Mutating an antibody Fv against a ribosomal-protein-alanine acetyltransferase

The target was ribosomal-protein-alanine acetyltransferase from Alphaproteobacteria: MTMRTDDVPDDVKPSDLMVLKTGIEGADIVFALHQACFPPGSGERWSHTDLCEVLRMPGTLALIASRDDQPLGYGLARFAADECELLSLAVADPQRRSGVAHALVGHLIHLCRNRSMARLFLEVREDNEAARALYNKSGFKMVGRRPRYYKMANGTAKDAVTMAYSLND

The starting Fv, with its heavy chain (HC) and light chain (LC) each numbered sequentially, was: VH: QVQLVQSGAEVKKPGASVKVSCKASGYTFTDEDMHWVRQAPGQGLEWMGYIIPKSGKTKYNEKFKGKATMTSDTSASTAYMELSSLRSDDTAVYYCARDLNHWLTMDYWGQGTTVTVSS VL: DIVMTQSPSTLSASVGDRVTITCKASQSVLYELAWYQQKPGKAPKLLISDARTLRSGVPSRFSGSGSGTEFTLTISSLQPDDFATYFCQQSWNGPLTFGQGTKLEIK

Predicted complex (target, then binder):
Amino acid sequence: MTMRTDDVPDDVKPSDLMVLKTGIEGADIVFALHQACFPPGSGERWSHTDLCEVLRMPGTLALIASRDDQPLGYGLARFAADECELLSLAVADPQRRSGVAHALVGHLIHLCRNRSMARLFLEVREDNEAARALYNKSGFKMVGRRPRYYKMANGTAKDAVTMAYSLND
Amino acid sequence: QVQLVQSGAEVKKPGASVKVSCKASGYTFTDEDMHWVRQAPGQGLEWMGYIIPKSGKTKYNEKFKGKATMTSDTSASTAYMELSSLRSDDTAVYYCARDLNHWLTMDYWGQGTTVTVSS
Amino acid sequence: DIVMTQSPSTLSASVGDRVTITCKASQSVLYELAWYQQKPGKAPKLLISDARTLRSGVPSRFSGSGSGTEFTLTISSLQPDDFATYFCQQSWNGPLTFGQGTKLEIK
Repeated sequence: MTMRTDDVPDDVKPSDLMVLKTGIEGADIVFALHQACFPPGSGERWSHTDLCEVLRMPGTLALIASRDDQPLGYGLARFAADECELLSLAVADPQRRSGVAHALVGHLIHLCRNRSMARLFLEVREDNEAARALYNKSGFKMVGRRPRYYKMANGTAKDAVTMAYSLND
Repeated sequence: QVQLVQSGAEVKKPGASVKVSCKASGYTFTDEDMHWVRQAPGQGLEWMGYIIPKSGKTKYNEKFKGKATMTSDTSASTAYMELSSLRSDDTAVYYCARDLNHWLTMDYWGQGTTVTVSS
Repeated sequence: DIVMTQSPSTLSASVGDRVTITCKASQSVLYELAWYQQKPGKAPKLLISDARTLRSGVPSRFSGSGSGTEFTLTISSLQPDDFATYFCQQSWNGPLTFGQGTKLEIK
């Protein structure tokens, strides 16, 4: 499962951002945003077929953040039992510093709380400092590490860091 | 095809209890959460809460805590809602309804169970 | 609790009319709003999710719009099958809450 964000959120209040839930019916939009954010050879890229398979799984939802009906970013999550996993998060280049990633993560945390999830968790590449800073500022804590999880184009590997947001009161 | 079939109408006296059942078919019961919604005569819809069948966890509208108890039997693909200490203002139609993919939106509804509480 | 207020409470209209039903939230619910149709003696049926997403099998004459605190359901050309009671429902915060309903009657 692939997790990516390039963003370090500014202190932006996106009052005009629209965050909508979708499933398989939004797959083409999610795929287009995914391709813009994960270049070939990054080790984090999904095919259109893989994305559609994930979107058809029970408990999967996508969030699409838009401004003026223009899609800016997405989050892909899966609910199972009392846990939620953020599978993928991406924001298109022109909007990376606009607070879209922060809005997507905040929206997902709110959805999880309303759905009585015990925690929200994710995996992020060890060297993705921007994403780890975003998640840390959002209240996620490191809870684990998976060695050599991401394979890079140059033949090296990177660890996955597991981070979790606890929703227990 | 998704179908939710509820137990039949009940007539109860004040102080009694009632347990309404909701049998699901046409999907994997543990994949989706189950809501309960009531509709008093001539009134609108009122959300009571939901159960997560996979874990047994529940979330109640605070208004119904202590009044309603939601359970499920995953082997029978059936959700239950029990009302205790019935009063005449508990008279209503009670619906079970399936969550749409954890969206807190109800895509399929049972036919409703009328509970009448009279002295 | 977020209070959802529908207007009008009752609406009389003829087949072929364009009708609009309004739903107001006591605080912003962003786009977390659904519309349901209920015929007498029947369970509600989901028409629209996320304020404007038409559910599969719902006729294209139905549409939803709005965000934040004000939402509308529009039926562009009423058909005999459309005479029913309509409810909005928010899913953003607190207990899920419904509007009180709008009864659409034949004139």

All structures and outcomes here are a model's predictions, unverified by experiment.

Following HC I52V and LC E32D in round one, the Fv was predicted to bind less tightly than the starting design, which remained the parent. HC I52 had only grazed the target, while LC E32 had formed a salt bridge with target K21 and a hydrogen bond with target H107. Both mutations shortened a side chain, but the variant could not be placed reliably on the target, and neither could be singled out.

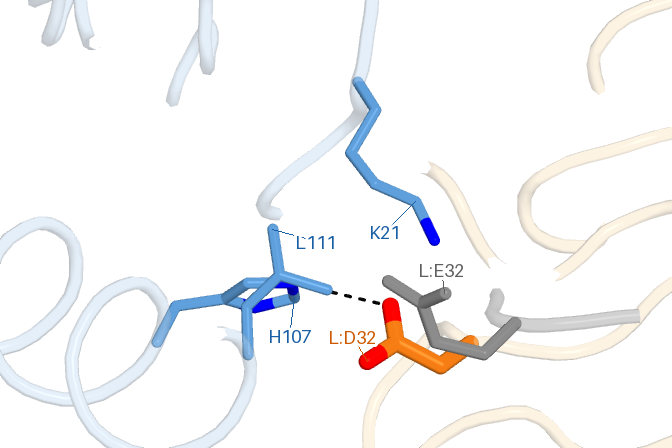
LC E32D beside target K21, H107 and L111, with the old side chain gray, the new one orange and target residues blue. The close-ups each come from a single predicted structure, whose polar contacts are dashed; a bond that most other predictions lack is treated as absent in the text.

Bearing HC W103Y in round two, the Fv bound far more strongly in the model and became the new parent. The tryptophan had rested against target K21 and T22. Tyrosine kept the K21 contact and a backbone hydrogen bond to target R115, reached target L61, and added hydrogen bonds to the target backbone at K21 and T22. A smaller ring with a polar tip seemed to suit this spot.

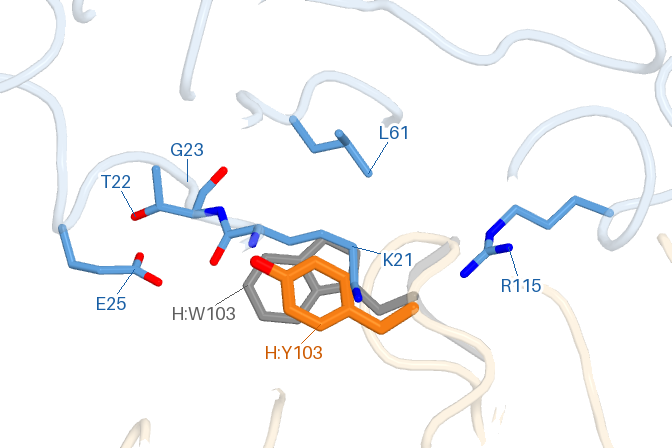
HC W103Y among target K21, T22, L61 and R115.

Benchmarked against that parent, round three's LC D50N variant ranked lower for predicted binding and was dropped. Asparagine still hydrogen-bonded to target K21 but lacked the aspartate's salt bridge and its packing against target L20 and K21. The negative charge probably mattered, though HC Y103 also lost some contacts.

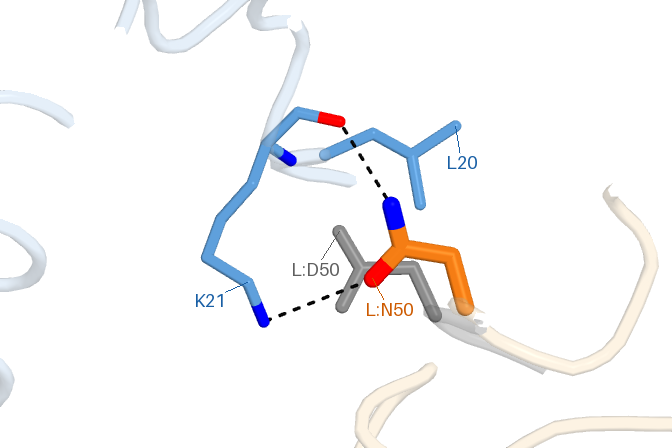
LC D50N beside target L20 and K21.

In the presence of HC L104Y and LC N93S in round four, modelled binding appeared greatly diminished. The leucine had lain against target N114 and R115, whereas tyrosine held only R115, and HC Y50 lost contacts with both. LC position 93 stayed marginal. Crowding by the larger ring was plausible, but the two mutations were not tested separately.

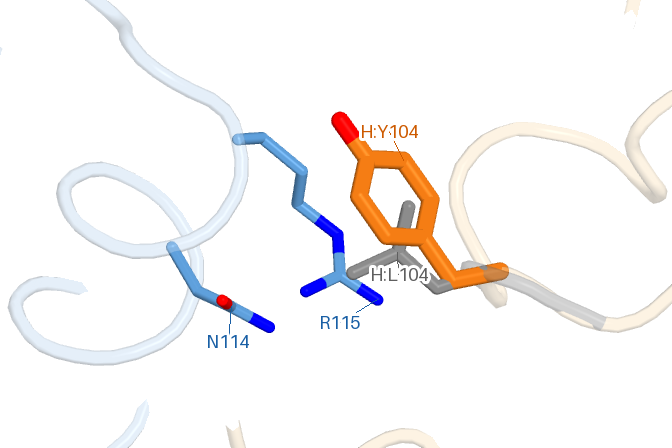
HC L104Y beside target N114 and R115.

Given LC W92Y in round five, predicted binding stayed about level, so the parent was kept. Tyrosine gave up the tryptophan's contact with target H107 but still lay against target H110, and its backbone still bonded to target H110 and N114. New hydrogen bonds to target N114 from HC K59 and LC S91 may have offset the loss.

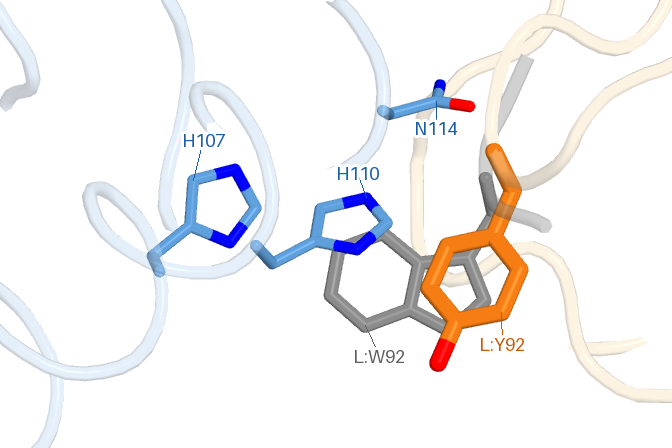
LC W92Y beside target H107, H110 and N114.

Following LC P95G in round six, the Fv was expected to bind about as tightly as the parent, which stayed in place. Trading proline for glycine can loosen a loop, but neither residue made lasting contact with the target.

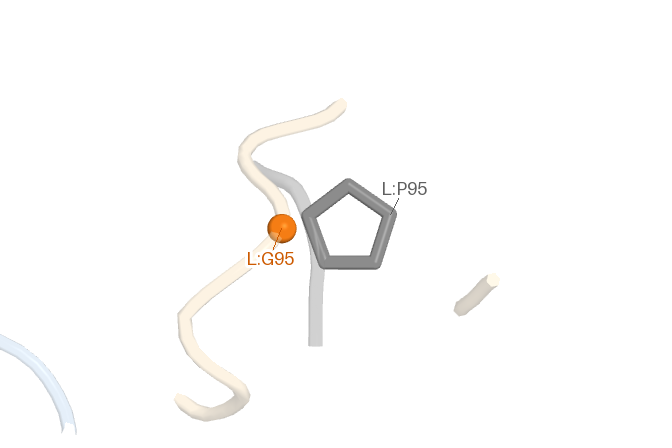
LC P95G, with no target residue close enough to draw.

Bearing LC R52W in round seven, the Fv was predicted to bind less strongly. Arginine had touched target M18 and L20 and formed a salt bridge with target D69. Tryptophan kept only the L20 contact, and LC E32 lost its hydrogen bond to target H107. Aromatic bulk seemed a poor substitute for a long, charged side chain.

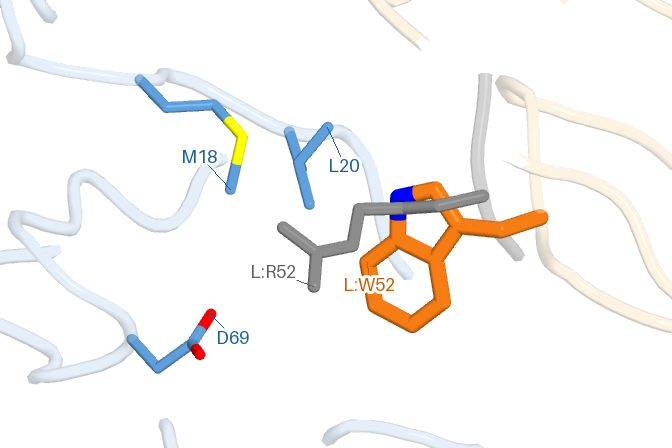
LC R52W beside target M18, L20 and D69.

Benchmarked against the parent, round eight's HC L104Q variant ranked about equally for predicted binding and was not adopted. Like the earlier tyrosine, glutamine kept the leucine's contact with target R115 and lost the one with target N114. That loss alone was therefore unlikely to explain round four.

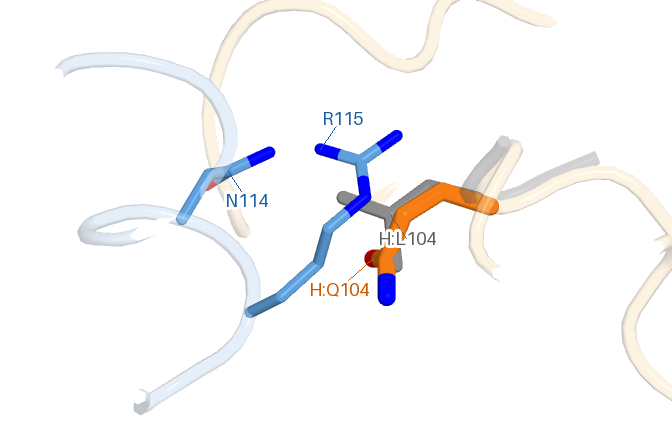
HC L104Q beside target N114 and R115.

In the presence of HC Y103D in round nine, computed binding appeared sharply diminished. The model found no reliable placement, leaving no new contacts to inspect. A short, charged aspartate presumably could not replace a ring that had both leaned on target K21 and L61 and reached the target backbone.

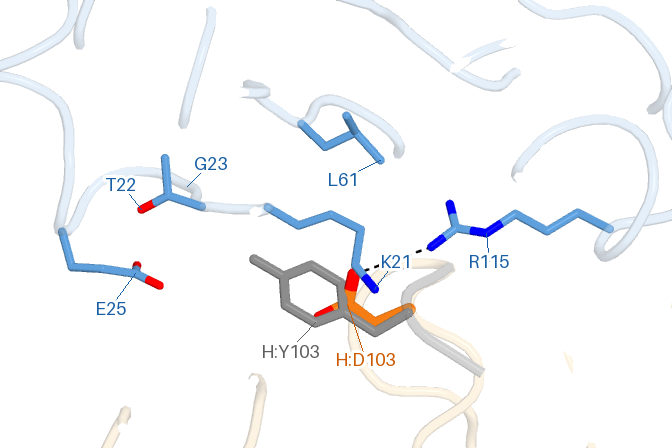
HC Y103D among target K21, T22, L61 and R115.

Given HC Y103F and LC Y31H in round ten, predicted binding dropped steeply. Phenylalanine preserved the packing but, lacking a hydroxyl, lost the hydrogen bonds to the backbone of target K21 and T22. LC H31 touched target M18 and L20 as the tyrosine had. This pointed to the missing hydroxyl, although the histidine could have contributed.

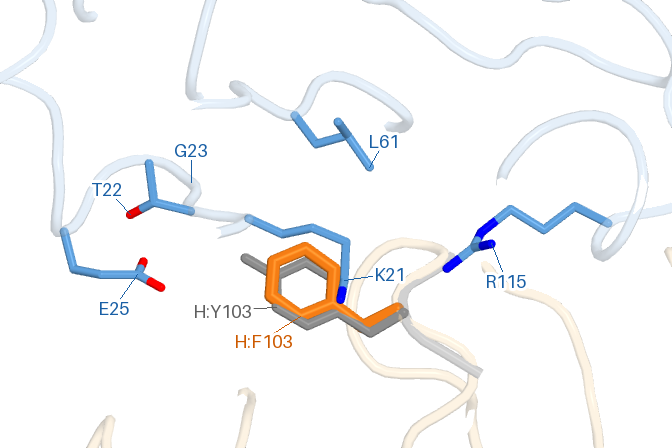
HC Y103F among target K21, T22, L61 and R115.

Following HC S55L and LC S91N in round eleven, the Fv was predicted to bind more tightly, and both were carried forward. HC S55 had made no lasting contact, whereas leucine settled against target A81 and D82. HC I52 also gained contact with target A81 as HC K54 lost it. LC position 91 only brushed the target before and after, so the added packing was the likelier cause, though it was not isolated.

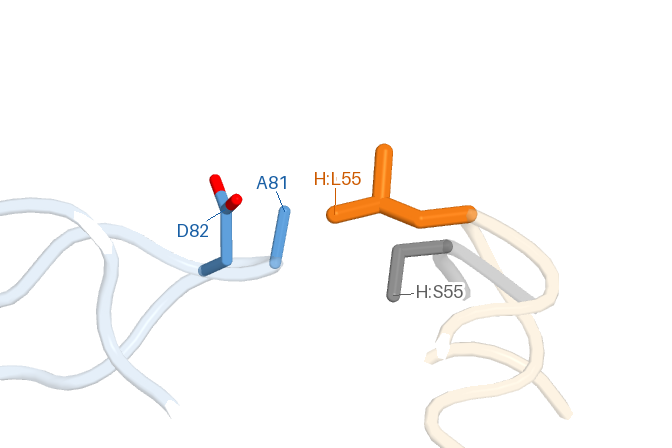
HC S55L beside target A81 and D82.

Bearing HC Y50E in round twelve, the Fv bound less strongly than this new parent in the model. Tyrosine had lain against target R115 and S116 and hydrogen-bonded to target N114 and S116. Glutamate hardly reached that stretch and formed no salt bridge with the arginine, suggesting that a nearby opposite charge was not enough.

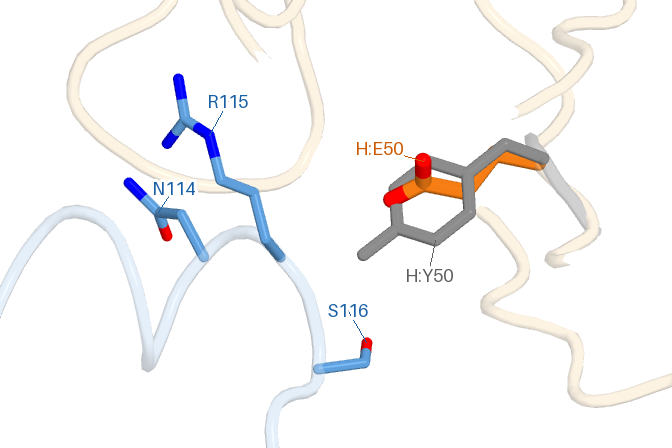
HC Y50E beside target N114, R115 and S116.

Set against the parent, round thirteen's HC H102Y variant ranked lower for predicted binding. Tyrosine kept the histidine's contacts with target F79 and R115 and added others with target G59, A81 and M117. However, HC Y50 and HC K57 lost contacts with target S116, so the larger ring may have gained at its neighbours' expense.

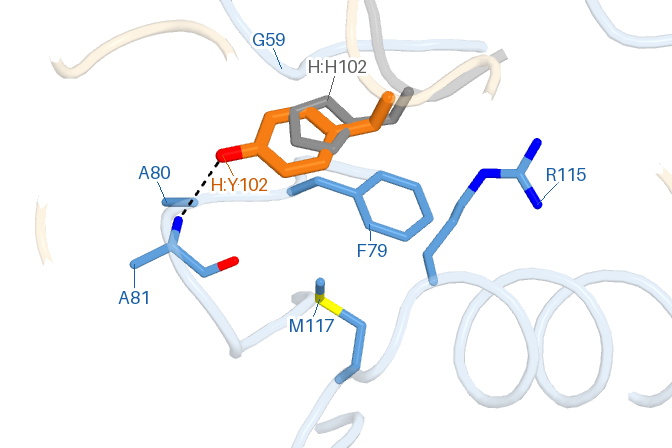
HC H102Y among target G59, F79, A81, R115 and M117.

In the presence of LC E32Y in round fourteen, modelled binding appeared much diminished. Tyrosine nestled against target K21, H107 and L111 and hydrogen-bonded to that histidine, but the glutamate's salt bridge to target K21 was gone. HC Y50 also lost contacts along target N114 to S116. The extra packing apparently could not cover these losses.

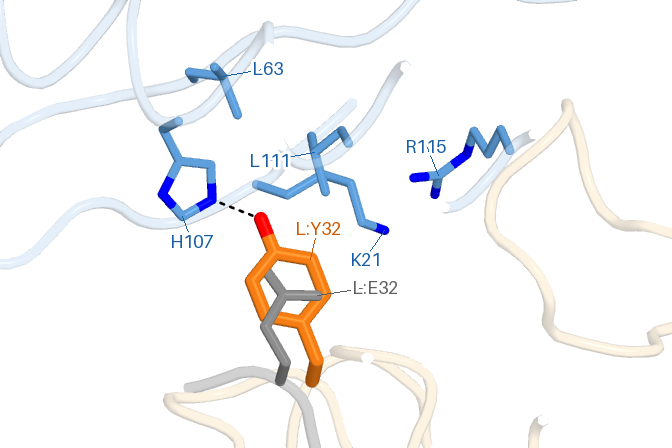
LC E32Y among target K21, H107 and L111.

Given LC L30T in round fifteen, predicted binding rose, and the variant became the parent. Leucine had only skimmed target H107, and the smaller, more polar threonine only skimmed target M18 and H107. The contacts did not explain the gain.

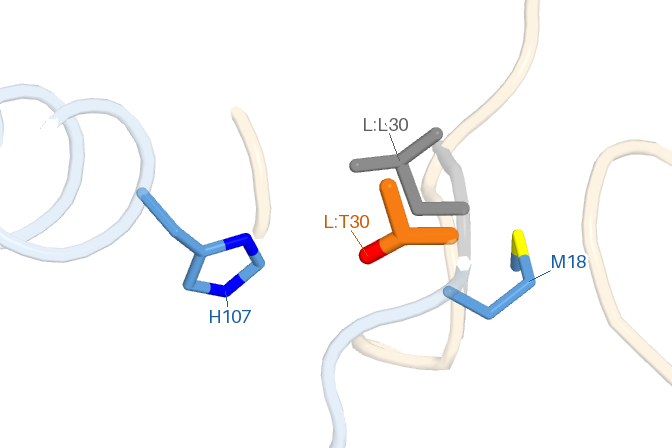
LC L30T near target M18 and H107.

Following HC K57W in round sixteen, the Fv was expected to bind far less tightly. Lysine had formed a salt bridge with target D82 and both touched and hydrogen-bonded to target S116. Tryptophan merely rested on target D82. Losing the charge pair was a likely cause, despite contacts gained by LC E32 and LC D50.

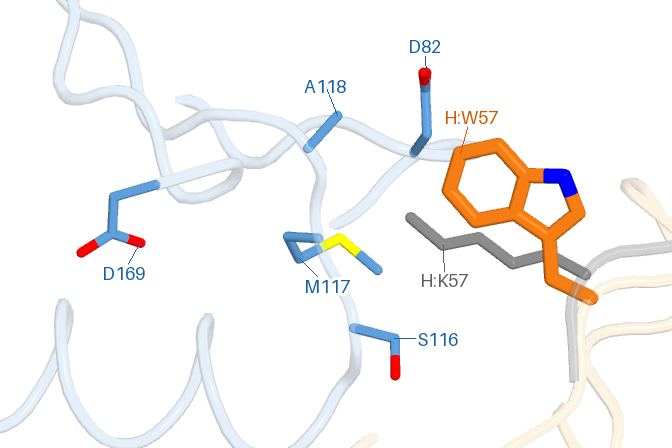
HC K57W beside target D82 and S116.

Bearing LC T53K in round seventeen, the Fv was predicted to bind less strongly. Where threonine had simply touched target E25, lysine formed a salt bridge with it and hydrogen-bonded to the backbone of target K21. Meanwhile, HC Y103 lost its hydrogen bonds to target T22 and G23, which may have cost more than the new bridge supplied.

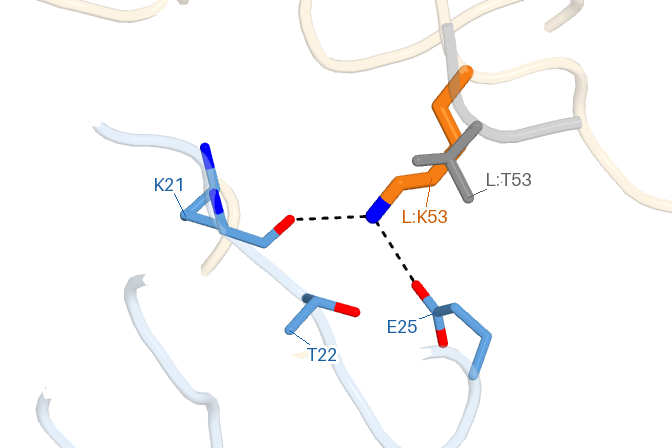
LC T53K beside target K21, T22 and E25.

The best design was the one from round fifteen, carrying HC S55L, HC W103Y, LC L30T and LC S91N. It ranked far above the start for predicted binding, with a confidently modelled interface. Its sequence was: VH: QVQLVQSGAEVKKPGASVKVSCKASGYTFTDEDMHWVRQAPGQGLEWMGYIIPKLGKTKYNEKFKGKATMTSDTSASTAYMELSSLRSDDTAVYYCARDLNHYLTMDYWGQGTTVTVSS VL: DIVMTQSPSTLSASVGDRVTITCKASQSVTYELAWYQQKPGKAPKLLISDARTLRSGVPSRFSGSGSGTEFTLTISSLQPDDFATYFCQQNWNGPLTFGQGTKLEIK

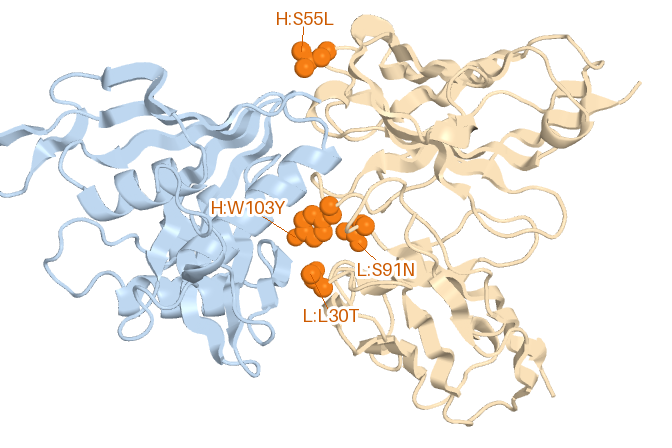
The final complex, with the target pale blue, the Fv pale orange and side chains that differ from the start as orange spheres.

Against this target, the predictions favored a close hold around target K21. That meant tyrosine at HC 103, with a ring for packing and a hydroxyl for the target backbone, plus glutamate at LC 32 and aspartate at LC 50 to pair with the lysine. Along target N114 to S116 they favored tyrosine at HC 50, and near target F79 to D82 they favored histidine at HC 102, lysine at HC 57 and probably leucine at HC 55. Arginine was preferred to tryptophan at LC 52, and threonine to leucine at LC 30. There was room for tryptophan or tyrosine at LC 92, and for leucine or glutamine at HC 104.

The predictions argued against trading salt-bridging residues for neutral or aromatic ones, and against putting acids in place of HC Y50 or HC Y103. They also disfavored added contacts, as with HC H102Y and LC T53K, when these came with lost hydrogen bonds from those two tyrosines to the target backbone.